# Nanobody recognition of the molybdenum-pterin-binding protein MopA

The target is the bacterial molybdenum-pterin-binding protein MopA.

Target sequence: MKISARNMLKCKVESLTPGAVNEEVVLKLSNGAKITSIITKNSALNLNLKPNDEVFAIIKSSSIMFGLGELKISARNVLKGKIVSIKKGEVNAEVCLDLGDGKIITGIITLNSVKKLDLKVGDGASAIIKSSEVMVGVE

Starting nanobody, numbered sequentially along the chain: QLQLVESGGGLVQAGGSMRLSCAASGFDGEYPSGWHRQAPGKQRELVAKIAGTSKEYDDSVKGRFTISRDNTKNTVYLQMNSLKVEDTAVYYCAALVVEANRLKTYWGQGTQVTVSS

The predicted pose of the binder on its target:
């Protein structure tokens, strides 16, 4: 397959904030959740990003961490949801989180992480994603 | 092929008990399951759902019905106690899986439960 290696979430560009060498791009899902991406200035120029552009947030499944309970994490993407699927392989597990309205984000983590966190289908959990691990794509 | 097969329905007197079973085949991993029911002329409604250790019940059946899952048999049960005539319905097993980044519900064929006064 196919699908589980990457997440592609439809978003709109909410804002762009230039930095010294990078741009911070805030993306908004249809359910109101926000995803922050940090991309190079060259990438932002090549994509010609503007507010209200329809784009995809592209996130490798291996870049997703999971957390339980209330988290005090600054400057990170923390997407709250409910675990709706856990498929265990030999060393890794595929964990799917419903962010609301059927919007699914899939992470691939180690079996030890699943055991350590005692992840179960039905649990409330957060997907934690570094802003530098969120890519932006256009059609 | 994914398949859900219900069993255990039938005729029972009011105040009685009955246990429904839902055997699942072809399903991979851990996923939410549940029971719905549809009385004649009414919409299908949620009765109970189970996800991991989390269980949820419709208010009309709380304290009377218990949902459980035997992972070794890949089977979901609905224990129905203190049955009432208004519990008469076709009961459907449901499983919720992620396919192609979408949630999809699979349904069984249904089993009739008739509660006589």
């Amino acid at each position: 397959m196919k699908i589980s290696a990457r997440n592609m979430l439809k978003c709109k560009v909410e804002s762009l904030t230039p930095g010294a060498v990078n741009e911070e791009v805030v993306l908004k899902l249809s359910n109101g959740a926000k995803i922050t991406s940090i991309i190079t200035k060259n990438s932002a120029l090549n994509l010609n990003l503007k507010p209200n552009d329809e784009v995809f947030a592209i996130i490798k499944s291996s870049s997703i961490m999971f957390g339980l309970g209330e988290l005090k994490i600054s400057a990170r993407n923390v997407l709250k949801g409910k675990i709706v699927s856990i498929k265990k392989g030999e060393v890794n597990a595929e964990v799917c989180l419903d962010l609301g309205d059927g919007k699914i984000i899939t992470g691939i983590i180690t079996l030890n992480s699943v055991k350590k966190l005692d992840l179960k289908v039905g649990d409330g959990a957060s997907a934690i994603i570094k802003s530098s691990e969120v890519m932006v794509g256009v059609e | 092929q994914l398949q859900l097969v219900e069993s255990g329905g039938g005729l029972v007197q009011a105040g009685g008990s009955m246990r429904l079973s839902c055997a699942a085949s072809g399903f991979d991993g851990e996923y939410p399951s549940g029971w719905h029911r549809q009385a004649p002329g009414k919409q299908r409604e949620l009765v109970a759902k189970i996800a991991g250790t989390s269980k949820e019940y419709d208010d009309s059946v709380k304290g009377r019905f218990t949902i459980s899952r035997d992972n070794t048999k890949n089977t979901v049960y609905l224990q129905m106690n203190s049955l009432k005539v208004e519990d008469t319905a076709v009961y459907y097993c449901a499983a919720l899986v992620v396919e192609a980044n979408r949630l999809k519900t699979y349904w069984g064929q249904g089993t009739q439960v008739t509660v006589s006064s």

All structures and binding effects described here are computed predictions, and none has been measured.

Step 1. Tyr31Thr + Val98Phe + Leu103Val, spanning CDR1 and CDR3, gives a large predicted loss against the starting design, which serves as the first baseline. In that design, binder Val98 rests against target Cys96 and Ile104, binder Leu103 covers target Val84, Gly102 and Ile104, and binder Tyr31 only grazes the surface. The variant has no reliable binding pose. Enlarging one aliphatic side chain while shortening its neighbour may spoil their shared fit on this hydrophobic patch.

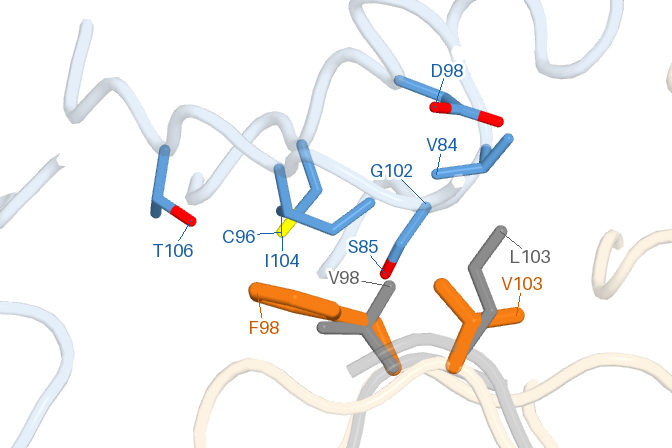
Val98Phe + Leu103Val laid onto the baseline pose near target Val84, Cys96 and Ile104, with old side chains gray, new ones orange and target residues blue. Throughout, dashed lines are the polar contacts of just the one model drawn; a bond that most other predictions lack is treated as absent in the text.

Step 2. Ala100Phe + Asn101Ile, both in CDR3, brings a large predicted loss. Binder Ala100 has no lasting contact in the baseline, and Asn101 only brushes target Gly102, Ile104 and Thr106. Such faint contacts do not explain why the variant cannot be placed with confidence, although bulkier, more hydrophobic residues might reshape the loop.

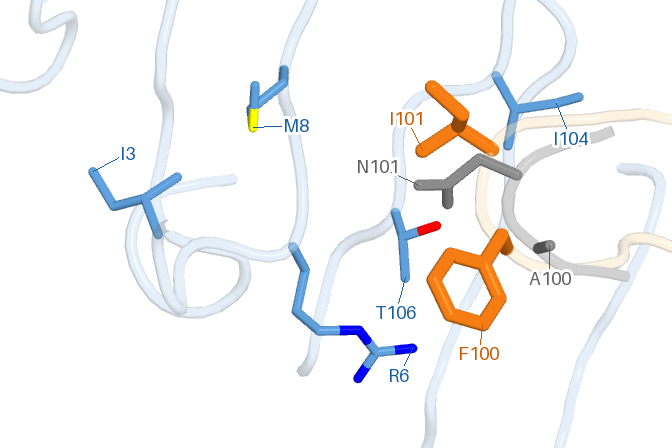
Ala100Phe + Asn101Ile, shown with target Ile3, Arg6, Met8, Ile104 and Thr106.

Step 3. For Asp28Arg + Tyr31His in CDR1, the prediction is a large loss. Binder Asp28 lies at the edge of contact with target Lys87, as binder Tyr31 does with target Val84 and Val121. No dependable pose emerges after the change. Reversing a charge beside a lysine could introduce repulsion, but that effect cannot be separated from the histidine's.

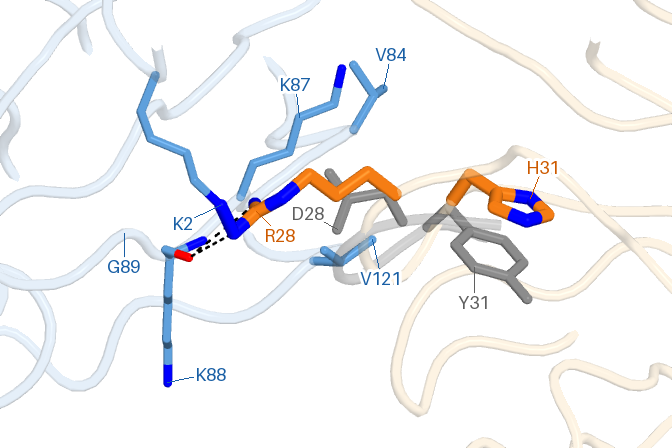
Asp28Arg + Tyr31His, shown with target Val84, Lys87, Lys88 and Val121.

Step 4. Gly29Ala + Tyr31Phe + Pro32Ile, all in CDR1, produces a large predicted loss. In the baseline, binder Pro32 sits against target Val121, while Gly29 and Tyr31 make only glancing contacts. The variant's placement is too uncertain to show what replaces them. Exchanging a flexible glycine and a rigid proline together may alter the loop's shape, though no single mutation can be blamed.

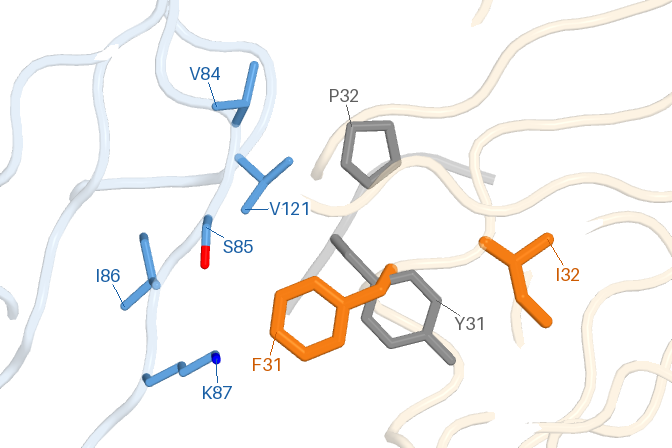
Tyr31Phe + Pro32Ile laid onto the baseline pose near target Val84, Ile86, Lys87 and Val121.

Step 5. The CDR3 pair Leu96Tyr + Val98Ala leads to a large predicted loss. Binder Leu96 just reaches target Val84 in the baseline, and binder Val98 lies on target Cys96 and Ile104. The variant finds no convincing pose. Alanine may be too short to cover that patch, or tyrosine too bulky beside it.

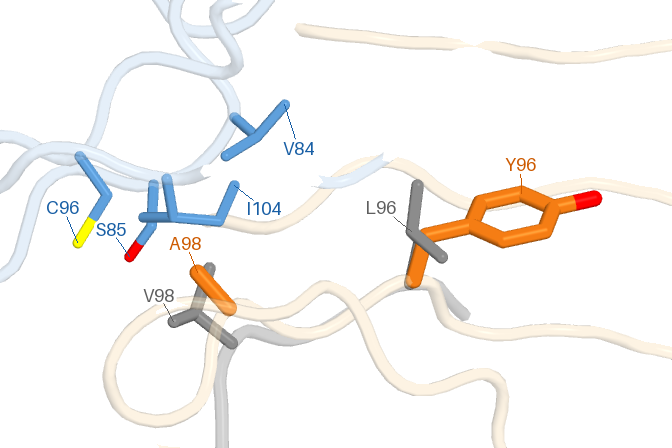
Leu96Tyr + Val98Ala, shown with target Val84, Ser85, Cys96 and Ile104.

Step 6. Glu30Asp + Ser54Lys, spanning CDR1 and CDR2, gives a predicted gain. Binder Ser54 has no steady partner, whereas Lys54 forms a salt bridge with target Asp123 and lies against target Gly122, hydrogen bonding to its backbone. The shorter Asp30 gives up the salt bridge to target Lys88 but keeps the backbone hydrogen bond to Ile86 and the contact with Val121. Binder Asp28 also settles against target Lys87. The new lysine's reach and charge are the likeliest source of the gain, although it is not tested alone. Both mutations enter the baseline.

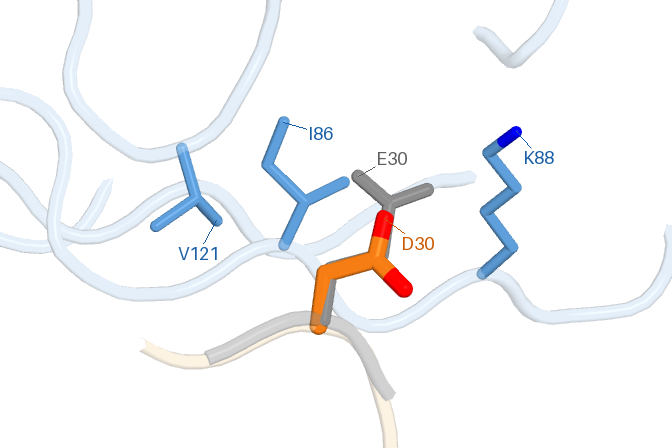
Glu30Asp, shown with target Ile86, Lys88 and Val121.

Step 7. With Asp28Gly + Asp30Phe + Ala51Val, in CDR1 and CDR2, a large loss is predicted. The baseline has binder Asp28 against target Lys87, binder Asp30 bonded through its backbone to target Ile86, and both Asp30 and Ala51 against target Val121. The variant cannot be positioned reliably. It may suffer from losing acidic groups near the target's lysines, or from crowding around Val121.

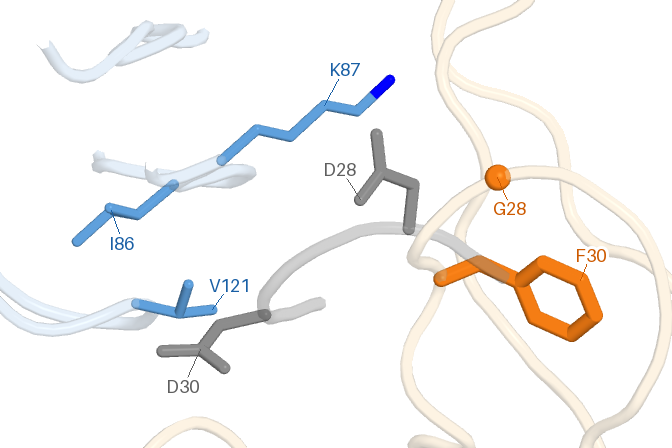
Asp28Gly + Asp30Phe laid onto the baseline pose near target Ile86, Lys87 and Val121.

Step 8. Pro32Trp + Leu103Val, in CDR1 and CDR3, results in a predicted loss. Despite its size, tryptophan engages only target Val121, as proline does. The shorter Val103 keeps target Ile104 but no longer reaches Val84. Binder Asn101 gains a hydrogen bond to target Thr106, while binder Gly52 loses its backbone hydrogen bond to target Val121 and binder Asp28 leaves target Lys87. Thinner hydrophobic coverage and a disturbed CDR2 plausibly outweigh the new bond.

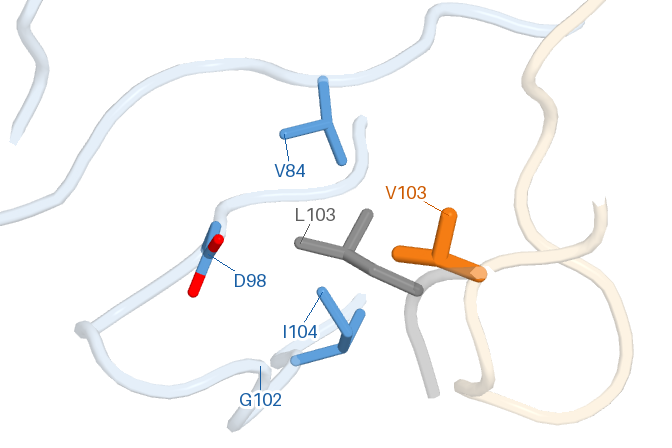
Leu103Val, shown with target Val84, Asp98, Gly102 and Ile104.

Step 9. Pro32Ile + Thr53Asp + Asn101Gly, one mutation in each CDR, yields a predicted gain. Binder Ile32 spans target Val84 and Val121, where proline meets only the latter. Binder Asp53 turns a simple contact with target Lys120 into a salt bridge. Binder Gly101 scarcely meets target Ile104, so any benefit from it may lie in backbone freedom. Pro32Ile also features in the loss at step 4, which suggests that the accompanying mutations matter. All three are carried forward.

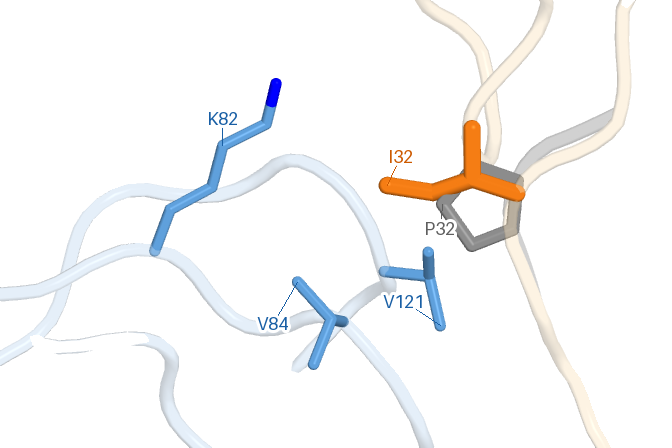
Pro32Ile, shown with target Lys82, Val84 and Val121.

Step 10. Asp53Tyr + Lys54His in CDR2 comes out as a large predicted loss. The salt bridges to target Lys120 and Asp123 disappear, as does the hydrogen bond to target Gly122. The binder adopts a different pose, with its Tyr53 against target Lys87 and Glu94 and its His54 against target Ile104. This shift suggests that the complementary charges of CDR2 help orient the nanobody.

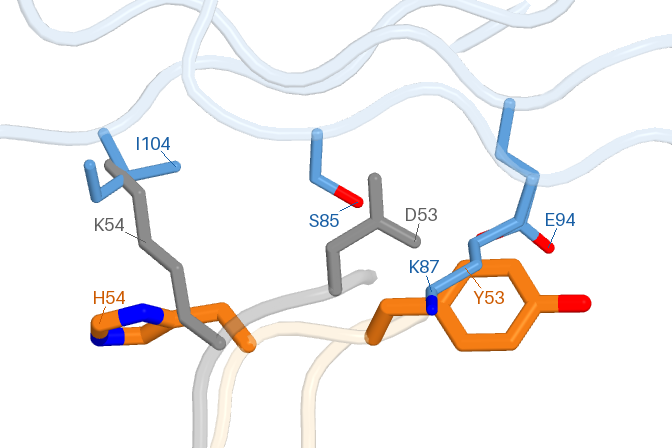
Asp53Tyr + Lys54His, with the baseline binder laid onto the variant's pose near target Lys87, Glu94 and Ile104.

Step 11. Ile32Thr + Lys54Tyr, in CDR1 and CDR2, also brings a large predicted loss. The smaller, more polar Thr32 lets go of target Val84 and only skims Val121. Binder Tyr54 finds no stable partner in place of target Gly122 and Asp123. Hydrophobic packing and charge pairing are thus weakened together, and either could account for the result.

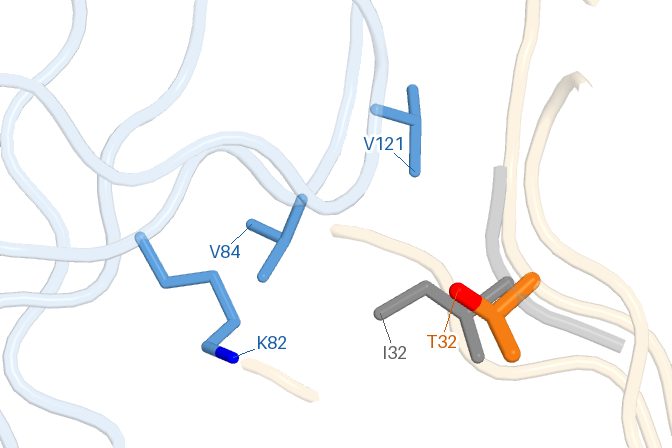
Ile32Thr, shown with target Lys82, Val84 and Val121.

Step 12. For Arg102Tyr + Leu103Phe in CDR3, the outcome is a large predicted loss. Binder Tyr102 lacks even arginine's faint contact with target Ile104. Binder Phe103 keeps target Val84 and Ile104 and adds Asp98. In CDR1, binder Phe27 and Asp30 gain contacts with target Lys87 and Val121, respectively, and binder Asp28 forms a backbone hydrogen bond with target Lys88. These added contacts do not explain the loss, though an aromatic ring pressed against a carboxylate may be unfavorable.

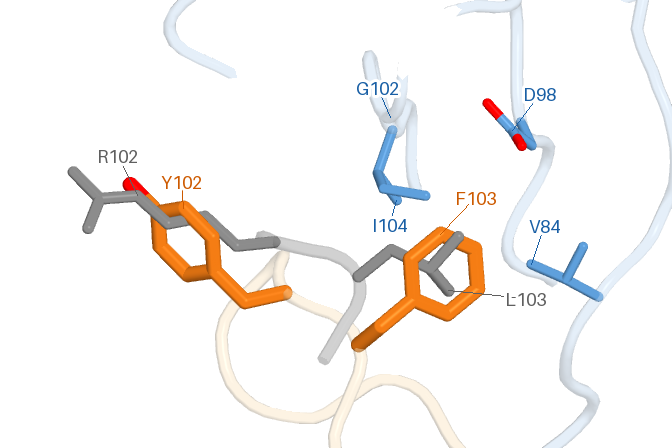
Arg102Tyr + Leu103Phe, shown with target Val84, Asp98, Gly102 and Ile104.

Step 13. Gly29Ala + Ile32Pro in CDR1 amounts to a predicted loss. The restored proline keeps target Val121 but gives up Val84. Binder Ala29 leans on target Lys87 more firmly than glycine does, and binder Asp28 forms a salt bridge with the same lysine. The result fits a benefit from isoleucine spanning both valines, but Gly29Ala, also present in step 4, may carry a cost of its own.

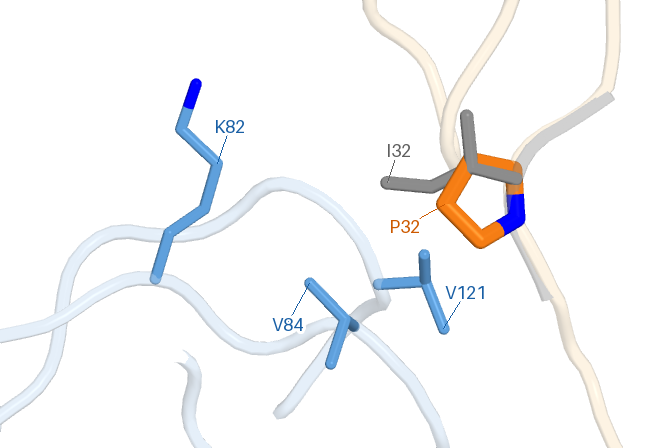
Ile32Pro, shown with target Lys82, Val84 and Val121.

Step 14. Asp28Thr + Arg102Trp, in CDR1 and CDR3, produces a predicted gain. Where arginine only brushes target Ile104, binder Trp102 lies against the target loop at Gly102 and Lys103. Backbone hydrogen bonds appear on either side of it, joining binder Gly101 to target Ile104 and binder Leu103 to target Gly102. Binder Thr28, like the aspartate it replaces, stays at the margin near target Lys87. The broad indole probably helps seat CDR3, and removing a positive charge near target Lys103 may also help, but neither mutation is isolated. Both join the baseline.

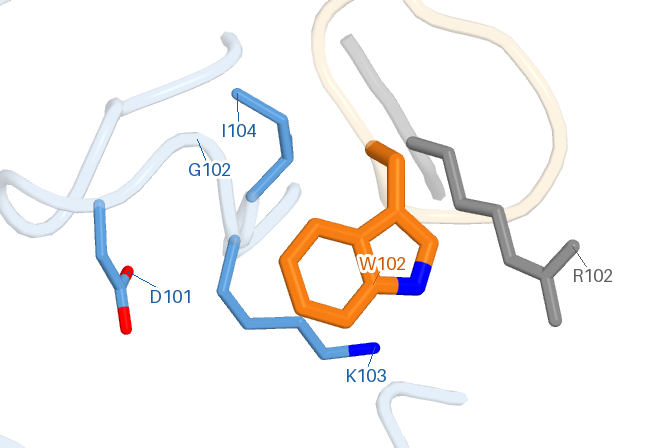
Arg102Trp, shown with target Asp101, Gly102, Lys103 and Ile104.

Step 15. Asp30Tyr + Ala51Leu + Trp102Ser, one mutation in each CDR, gives a large predicted loss. In the baseline these binder positions meet target Ile86, Val121 and the Gly102–Lys103 loop, respectively. The variant has no trustworthy pose. Serine cannot supply tryptophan's broad surface, and the larger residues at binder positions 30 and 51 may crowd the interface.

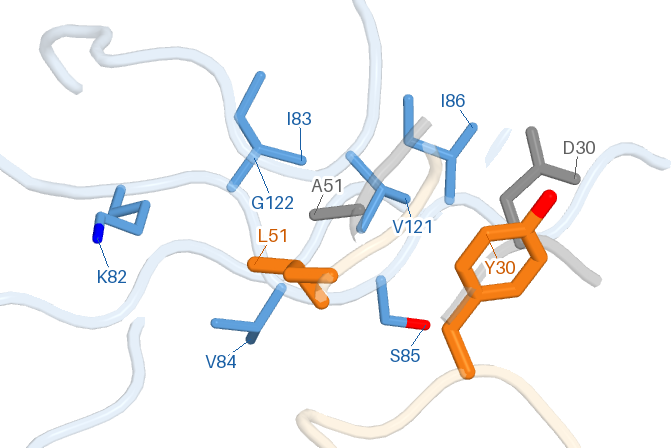
Asp30Tyr + Ala51Leu, shown with target Val84, Ile86, Val121 and Gly122.

Step 16. Ala51Gly + Val98Trp, in CDR2 and CDR3, leads to a large predicted loss. Glycine removes the methyl group that meets target Val121, and tryptophan puts a large ring where valine fits against target Cys96 and Ile104. A gap at one site and a clash at the other are plausible, but the modelled pose is too uncertain to confirm either.

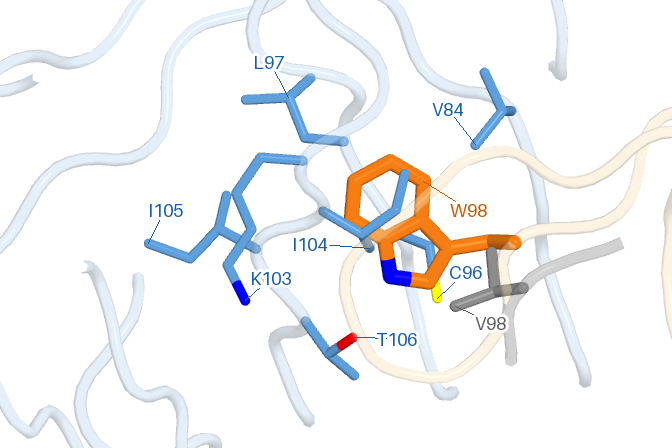
Val98Trp laid onto the baseline pose near target Val84, Cys96, Ile104 and Thr106.

The best design is the baseline from step 14, a large predicted gain over the start. It carries Asp28Thr + Glu30Asp + Pro32Ile + Thr53Asp + Ser54Lys + Asn101Gly + Arg102Trp.

Final sequence: QLQLVESGGGLVQAGGSMRLSCAASGFTGDYISGWHRQAPGKQRELVAKIAGDKKEYDDSVKGRFTISRDNTKNTVYLQMNSLKVEDTAVYYCAALVVEAGWLKTYWGQGTQVTVSS

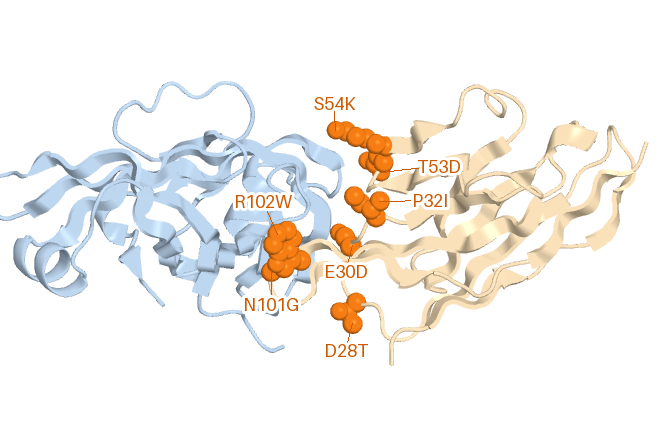
The whole final complex, with the target pale blue, the binder pale orange and the side chains that differ from the start as orange spheres.

Against MopA, the predictions favor closely fitted aliphatic side chains over a hydrophobic patch. Binder Ile32 spans target Val84 and Val121, binder Ala51 meets target Val121, binder Val98 covers target Cys96 and Ile104, and binder Leu103 lies across target Val84, Gly102 and Ile104.

Around that patch they favor complementary charges and backbone pairing. An acid at binder position 53 matches target Lys120, and a lysine at binder position 54 reaches target Gly122 and Asp123. Binder Asp30 bonds through its backbone to target Ile86. In CDR3, the favored combination is Gly101 followed by Trp102, with the ring on the target's Gly102–Lys103 loop and backbone hydrogen bonds on either side. Binder Lys49 remains close to target Lys82, a possible repulsion that no step tests.

The predictions disfavor variants that resize binder positions 51, 98 or 103, put an aromatic residue at position 30, replace Gly29 with alanine, or give up Ile32 or the CDR2 charges. Because every step combines mutations, these preferences are inferred from combinations, and added contacts alone do not guarantee a predicted gain.